# Mutation walkthrough: a 64-residue minibinder against a Lactococcin 972 family bacteriocin

The target is a Lactococcin 972 family bacteriocin from Actinomycetaceae; the sequence shown may be one domain of it.

Target: MAVVLSLGAGGSALAAVQYPAEGGTWEYGKKGVGIAFSYYTVDKSHGSSITRNGNVQAKSIKTAAGKKSIAEKQGAAWTGYRYHYRLY

Starting minibinder: MFDKEEVLKQLDTSSAGSFTISLLDEKGEVIGMVEGSKETAKEFVEQASENPEARYYKIHPKSS

The predicted pose of the binder on its target:
């Protein structure tokens, strides 16, 4: 069973670090020139993703405990994305 | 499980600045998808090689 949890970042979102109640370290946002990312590390099976207008733009594979899940999309600097992490 | 060394070789021999990589399970469903630098692509492939559900891949170099 996968649980998808989300935070939205509008417009010119910066990179953020969160420490979800479910555990781990979730890093997401924009970096470089137009690179959007969603990285999650936690001690259980997990993943992360990026959507735009409800459509998946990047999706990590199901990622083993302790490893950083990778969702990354190169796009326009002004594109708004929503960022997600998930647990299994 | 897909052949990690074949994929890494394709990435290393390409002159492209970025890549789109999709990973598929045995049913052909997309289970992972990124668009990033060669370094991001390599990290993604390394993780995917440890996932038994990852059976197939698609790589598209993006011309600079």
């Amino acid at each position: 069973m996968a649980v998808v949890l989300s935070l939205g970042a509008g417009g010119s979102a910066l990179a953020a670090v969160q420490y979800p109640a479910e555990g781990g370290t979730w890093e997401y946002g924009k970096k470089g020139v137009g690179i959007a990312f969603s990285y999650y590390t936690v001690d259980k099976s997990h993943g992360s993703s990026i959507t735009r207008n409800g459509n998946v733009q990047a999706k990590s594979i199901k990622t083993a405990a302790g490893k950083k899940s990778i969702a990354e999309k190169q796009g326009a600097a002004w594109t708004g994305y929503r960022y997600h992490y998930r647990l299994y | 499980m897909f052949d990690k060394e074949e994929v890494l070789k394709q990435l290393d021999t390409s002159s492209a600045g970025s890549f789109t990589i999709s990973l598929l399970d045995e049913k052909g469903e997309v289970i992972g998808m990124v668009e990033g630098s060669k370094e991001t692509a390599k990290e993604f492939v390394e993780q995917a090689s440890e996932n038994p559900e990852a059976r197939y891949y698609k790589i598209h170099p993006k011309s600079s």

Every structure here, and every statement about binding, comes from computational prediction; nothing was measured in a lab.

## Trial 1: G32D

G32 sits in the binder's second strand. With no side chain, it makes only slight contact with K59, S60 and I61 of the target. The mutation puts a negatively charged side chain there.

Predicted affinity decreases sharply, and the starting design remains the working design. The model no longer settles on a reliable way for the two proteins to dock, so D32 has no contacts worth reading. A likely reason is that a charged group is a poor neighbor for the greasy I61.

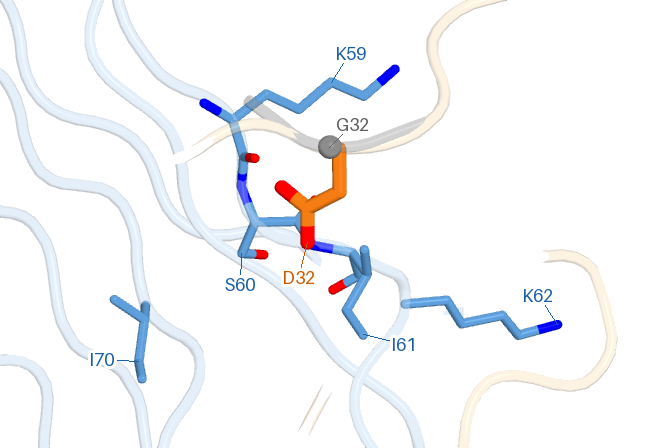
G32D with the old side chain in gray, the new one in orange and target residues K59, S60 and I61 in blue, the variant laid onto the earlier design's pose. Each close-up shows one of several predicted models, with close polar atoms joined by dashes; the description keeps to bonds found in a majority of the models.

## Trial 2: S37G + F44W

S37, in a loop, lies near target E72 and Q74 without much contact. F44, in the second helix, rests its ring against target I61. The pair removes a small polar side chain and swaps one aromatic for a larger one.

Predicted affinity decreases, so neither mutation is carried forward. W44 actually gains contacts: it keeps I61, adds I70 and hydrogen-bonds to the I70 backbone. Meanwhile the binder's V34 shifts from I70 to E72, and A48 now touches I61. These contacts don't explain the drop, and the pair doesn't show which mutation is responsible.

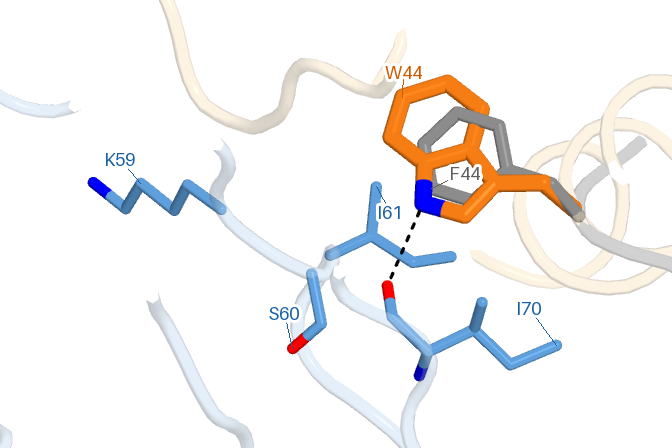
F44W beside target residues S60, I61 and I70.

## Trial 3: Q47N + E50D

Q47, in the second helix, hydrogen-bonds to the backbone of target K68 and packs against I70. E50, in the loop that follows, forms a salt bridge with target K67. Both mutations shorten a side chain while keeping its chemical character.

Predicted affinity increases, and both mutations join the working design. N47 keeps the hydrogen bond to K68 but gives up I70, and D50 loses its steady contact with the target. Binder residues I31, A48 and N51 now all pack on I61, although F44 moves off it and E35 no longer packs on K73. The added contact around I61 may outweigh what was lost; the separate contributions are unknown.

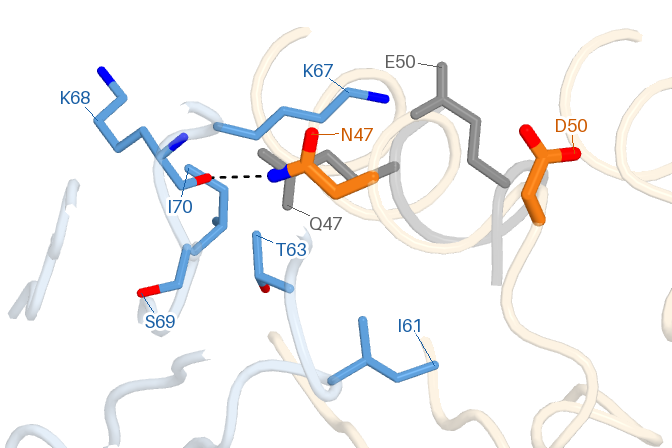
Q47N and E50D near target residues I61, K67, K68 and I70.

## Trial 4: V34Y + N51E

V34, in the second strand, packs on target I70. N51, in the loop after the second helix, packs on I61 and hydrogen-bonds to the backbone of K62. The mutations bring in a large aromatic with a hydroxyl and a negative charge.

Predicted affinity is essentially unchanged, and the working design stays as it was. Y34 holds I70 and adds both packing and a hydrogen bond with E72. E51 packs on I61 and K62 but loses the backbone hydrogen bond. Nearby, the binder's T40 trades its hydrogen bond to E72 for contact with I70, E35 packs on K73 again, and M33 lets go of Q57. Gains and losses may simply cancel.

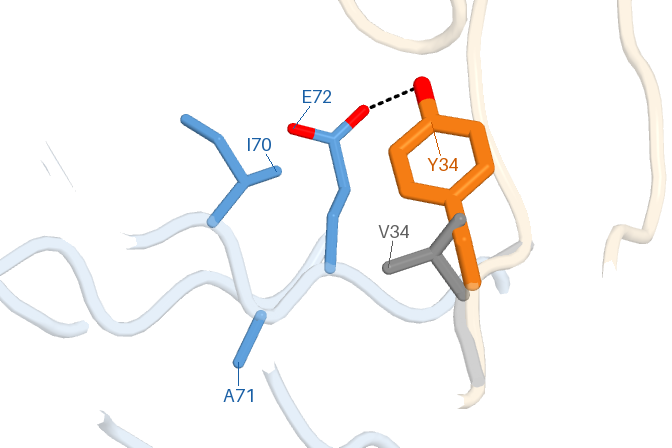
V34Y beside target residues I70, A71 and E72.

## Trial 5: T40D

T40, in the second helix, hydrogen-bonds to target E72 and packs against it. The mutation replaces a neutral hydroxyl side chain with an acid.

Predicted affinity decreases by a large margin, and T40 stays. D40 does form a salt bridge with target K31, and the binder's E43 forms one with K68. But D40 still sits against E72, and two negative charges side by side probably cost more than the new salt bridges return. V34 also moves from I70 to E72, while E35 packs on K73.

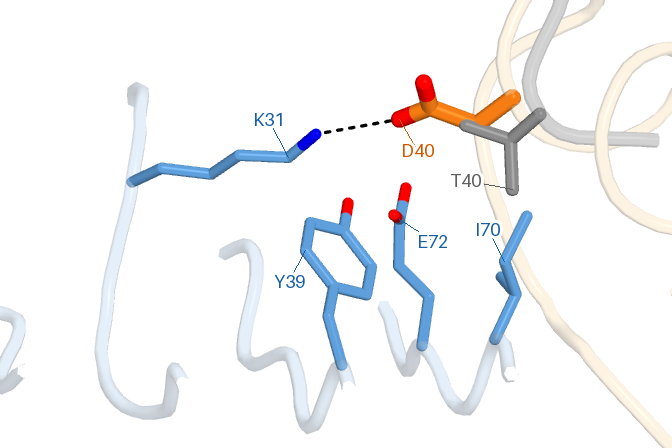
T40D with target residues K31, Y39, I70 and E72.

## Trial 6: A48M

A48 lies in the loop just after the second helix, its small side chain against target I61. Methionine is also nonpolar, but much longer.

The result is a large decrease in predicted affinity, so the alanine is kept. M48 still packs on I61, and F44 and N47 of the binder join it there, while I31 and N51 lose their contact with the same residue. The contact list doesn't account for so large a drop, though the bulkier side chain may be crowding its neighbors around I61.

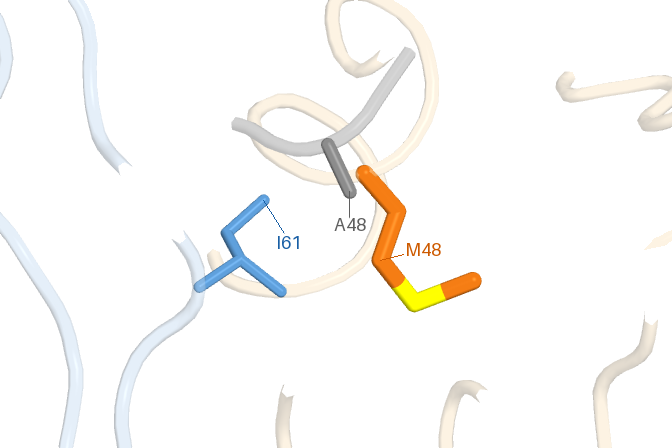
A48M next to target residue I61.

## Trial 7: V34D + N47Y

V34 packs on target I70, and N47 hydrogen-bonds to the backbone of K68. One mutation turns a nonpolar side chain into an acid; the other turns a compact amide into a bulky aromatic.

Predicted affinity falls steeply, and the working design is untouched. The docking becomes too uncertain to assign contacts to either new residue. Placing a charge against nonpolar I70 is a plausible problem, but the pair can't separate it from the effect of the tyrosine.

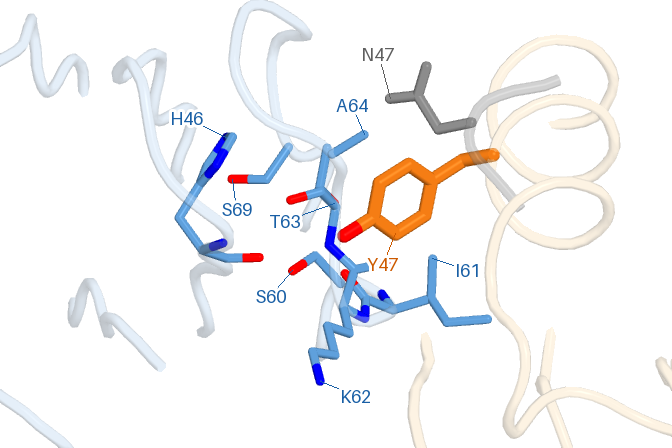
N47Y near target residues I61, K62, T63 and A64, the variant laid onto the earlier design's pose.

## Trial 8: I31V + G32A + V34A

All three positions are in the second strand. I31 packs on target I61, G32 lies lightly against K59, S60 and I61, and V34 packs on I70. The mutations trim two nonpolar side chains and add a methyl group at the glycine.

Predicted affinity drops a great deal, and none of the three is adopted. No dependable interface is predicted. Less nonpolar surface facing I61 and I70 could be the cause, but the trial doesn't say which mutation matters.

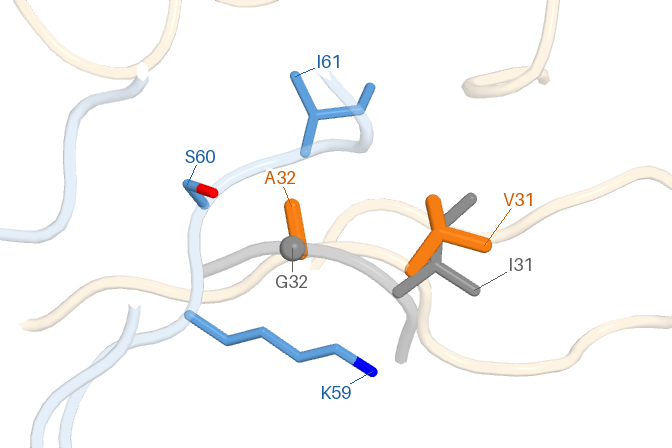
I31V and G32A near target residues K59, S60 and I61.

## Trial 9: G32Q + M33Q + N47E

G32 has its light contact with K59, S60 and I61. Next to it, M33 packs on target V56, Q57 and A58, and its backbone hydrogen-bonds with the backbone of K59. N47 holds the K68 backbone. The mutations add two polar amides and one acid.

This too brings a large decrease in predicted affinity, and the working design stands. The predicted complex loses its definition, leaving no new contacts to describe. Exchanging the nonpolar M33 for a polar side chain may hurt packing, though any of the three could contribute.

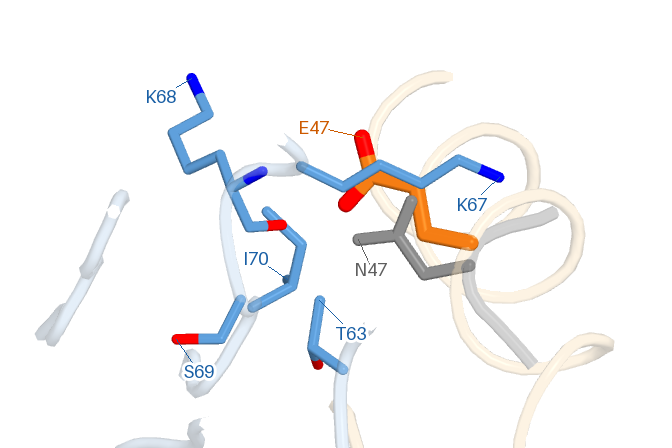
N47E with target residues T63, K67, K68 and I70, the variant laid onto the earlier design's pose.

## Trial 10: L23R + N47E

L23, in the first strand, just reaches target I61. N47 again supplies the hydrogen bond to the K68 backbone. This pair introduces one positive and one negative charge.

Predicted affinity decreases heavily, and both original residues stay. Neither R23 nor E47 ends up in a trustworthy position. A positive charge beside I61 is an unfavorable match on polarity, but E47 was present as well, so the blame can't be assigned.

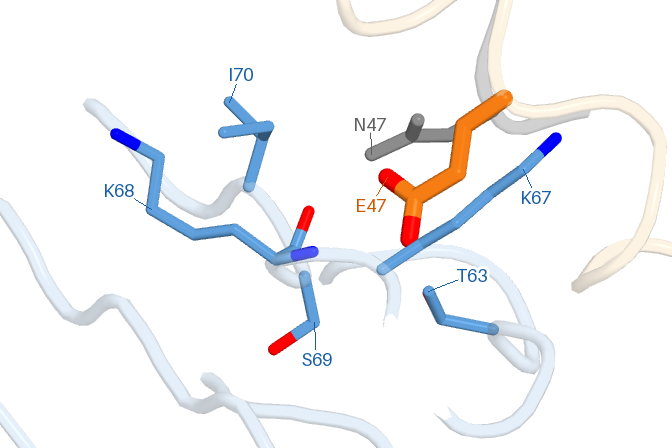
N47E with target residues K67, K68, S69 and I70, the variant laid onto the earlier design's pose.

## Trial 11: N51S

N51 packs on target I61 and hydrogen-bonds to the backbone of K62. Serine is smaller but still polar.

Predicted affinity increases, and S51 enters the working design. It keeps both of the asparagine's contacts, and the binder's L23 now packs on I61 too. That extra nonpolar contact may be the source of the gain.

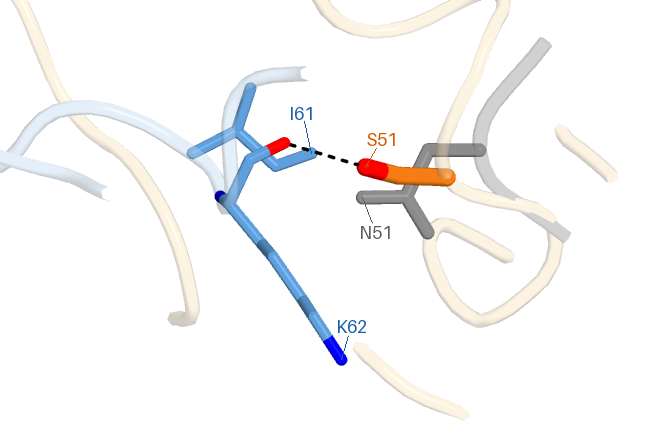
N51S beside target residues I61 and K62.

## Trial 12: E35L + F44L

E35, in the second strand, forms a salt bridge with target K73, packs on Q74 and pairs backbone to backbone with E72. F44 packs on I70. Both become leucine.

Predicted affinity suffers a large decrease, and the working design is retained. The model finds no convincing arrangement of the two chains. Leucine can't form a salt bridge with K73, which probably matters, but losing the aromatic ring at 44 may matter as well.

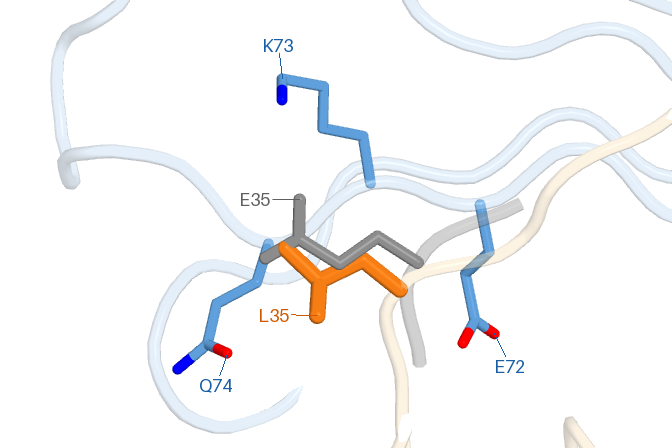
E35L near target residues E72, K73 and Q74.

## Trial 13: M33V + G36A + T40I

M33 packs on target V56, Q57 and A58 and pairs through its backbone with K59. G36, farther along the same strand, lies near E72 and Q74 with little contact. T40 hydrogen-bonds to E72 and packs on it.

Predicted affinity is much lower with the three together, and none is kept. The interface can't be placed with any certainty. Isoleucine has no side-chain group to hydrogen-bond with E72, and valine offers less surface than methionine; either could contribute, as could G36A.

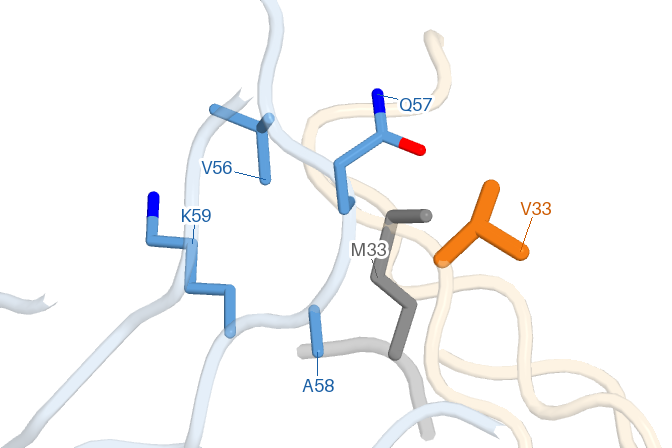
M33V with target residues V56, Q57, A58 and K59, the variant laid onto the earlier design's pose.

## Trial 14: E53R

E53 is in the loop before the third strand, with only a light touch on target K62. The mutation reverses its charge.

For such a peripheral contact the effect is striking: predicted affinity decreases greatly, and E53 stays. The predicted docking falls apart. Arginine would put a positive charge near the positive K62, and that repulsion is a reasonable suspect.

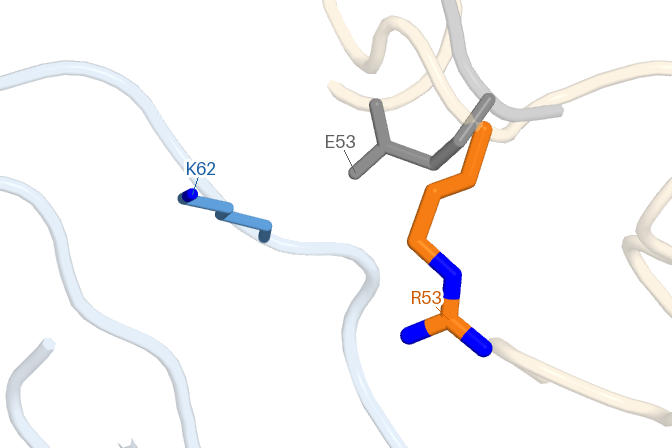
E53R near target residue K62, the variant laid onto the earlier design's pose.

## Trial 15: S18I + G32A + A54K

S18, in the first strand, hydrogen-bonds to target Q74. G32 keeps its slight contact with K59, S60 and I61, and A54, in the loop before the third strand, grazes I61. The mutations bring in a larger nonpolar side chain, a methyl group and a positive charge.

Predicted affinity increases, and all three mutations are carried forward. I18 packs on Q74 in place of the hydrogen bond, A32 packs on I61, and K54 finds no lasting contact. F44 returns to I61, while N47 packs on K67 and pairs through its backbone with A64. In exchange, D50 loses contact with A64 and a salt bridge with K67, and S51 leaves I61. Greater nonpolar contact may explain the gain, but the shares of the three are unresolved.

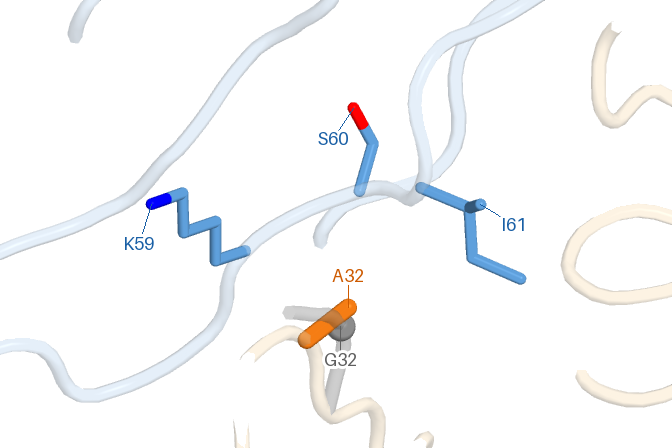
G32A beside target residues K59, S60 and I61.

## Trial 16: M33Y + E35D + T40D

M33 packs on V56, Q57 and A58 of the target, E35 holds K73 by a salt bridge, and T40 hydrogen-bonds to E72. The mutations add an aromatic, shorten one acid and create another.

Predicted affinity decreases markedly, and the working design from trial 15 continues. No stable docking is predicted. D40 again places a negative charge near E72, a likely liability, though the other two mutations can't be cleared.

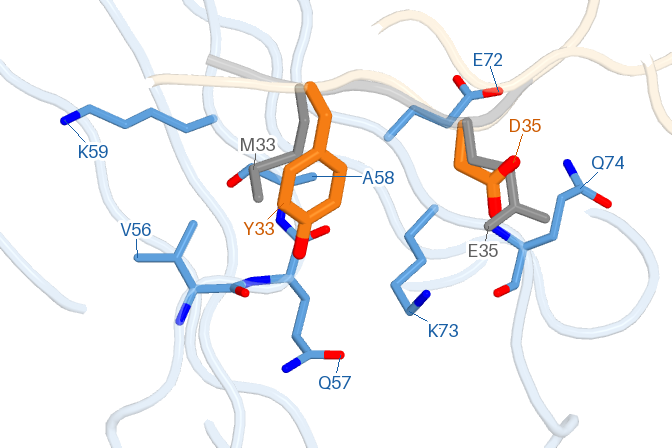
M33Y and E35D with target residues V56, Q57, K59, E72 and K73, the variant laid onto the earlier design's pose.

## Trial 17: E35W

This mutation tests position 35 alone. E35 has its salt bridge with target K73, its packing on Q74 and its backbone pairing with E72; tryptophan is large, aromatic and uncharged.

A large decrease in predicted affinity follows, and E35 is kept. The binder loses its well-defined placement on the target. Without the acid there is no salt bridge to K73, and the bulk of the new ring may add to the problem.

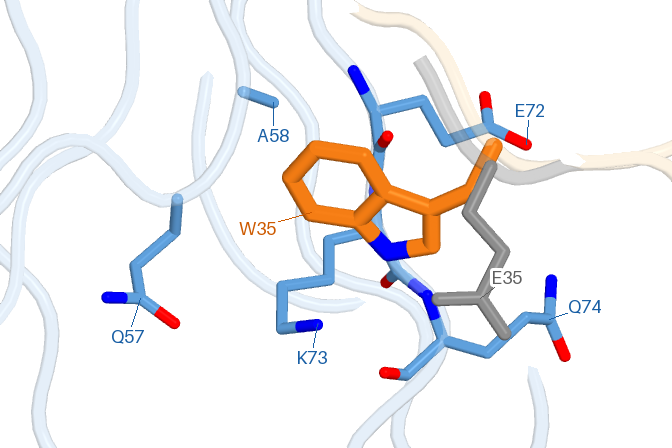
E35W near target residues Q57, E72, K73 and Q74, the variant laid onto the earlier design's pose.

## Trial 18: V34R + A48D + Y57W

V34 now packs on target E72, while A48 and Y57, the latter in the third strand, both pack on I61. The mutations introduce a positive charge, a negative charge and a larger aromatic.

Predicted affinity is strongly reduced, and the working design holds. The docked arrangement is lost. An acid at 48 would face nonpolar I61, a probable mismatch, but the three effects are entangled.

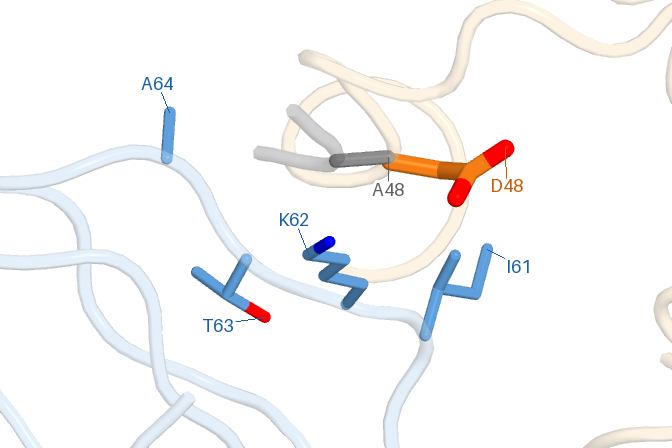
A48D near target residues I61, K62, T63 and A64, the variant laid onto the earlier design's pose.

## Trial 19: I18L + E35H + A48Y

I18 packs on target Q74, E35 bridges to K73, and A48 packs on I61. The mutations reshape a nonpolar side chain, remove an acid and put a large aromatic in place of a small residue.

Predicted affinity again decreases by a wide margin, and none of the three is adopted. The prediction offers no dependable contacts. Histidine lacks the negative charge that pairs with K73, which may be part of the cause.

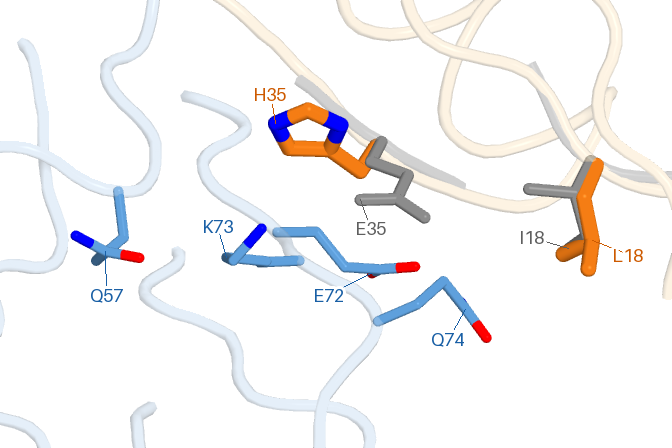
E35H and I18L near target residues Q57, E72, K73 and Q74, the variant laid onto the earlier design's pose.

## The final design

The best design overall is the one in place since trial 15. It carries S18I, G32A, Q47N, E50D, N51S and A54K, and its predicted affinity is far higher than that of the starting design.

Final minibinder: MFDKEEVLKQLDTSSAGIFTISLLDEKGEVIAMVEGSKETAKEFVENASDSPEKRYYKIHPKSS

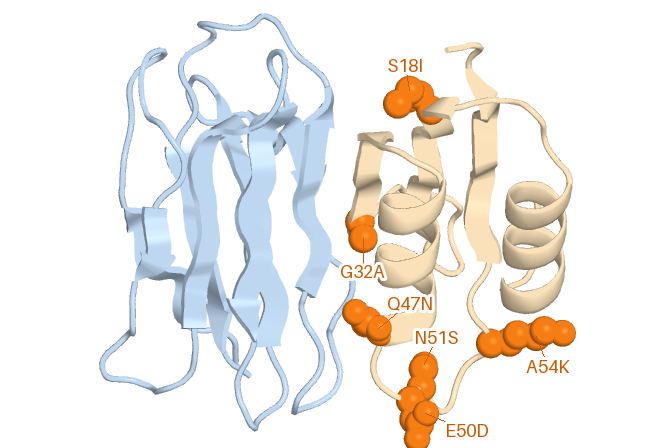
The whole final complex, with the target in pale blue, the binder in pale orange and the side chains that differ from the start as orange spheres.

## What this target wants from a binder

The predictions favor a snug, mostly nonpolar surround for target I61. In the final model, L23, A32, F44, A48, R55 and Y57 all pack on it. Position 48 favors alanine: methionine alone is costly, and aspartate and tyrosine fail in combinations. Position 32 tolerates alanine in the final design, while aspartate alone does badly.

M33 covers V56, Q57 and A58; valine, glutamine and tyrosine all appear in losing combinations, so methionine is the safer choice, though never tested singly. V34 is less clear: tyrosine comes out neutral alongside N51E, while alanine, aspartate and arginine occur only in losing sets.

The charged stretch of the target asks for matched partners. An acid at 35 suits K73, and glutamate is the favored one: tryptophan fails alone, and leucine, histidine and even aspartate fail in company. Threonine at 40 suits E72, where an added acid is penalized. Asparagine at 47 reaches the K68 backbone, and serine at 51 is favored over asparagine, even though its contact with I61 is gone from the final model.

The main things to avoid are charge facing I61, a negative charge beside E72, and a positive charge at 53 near K62. Bulk at 48 is also best avoided. Where mutations were tested only together, these remain leads for single-mutation tests, not settled rules.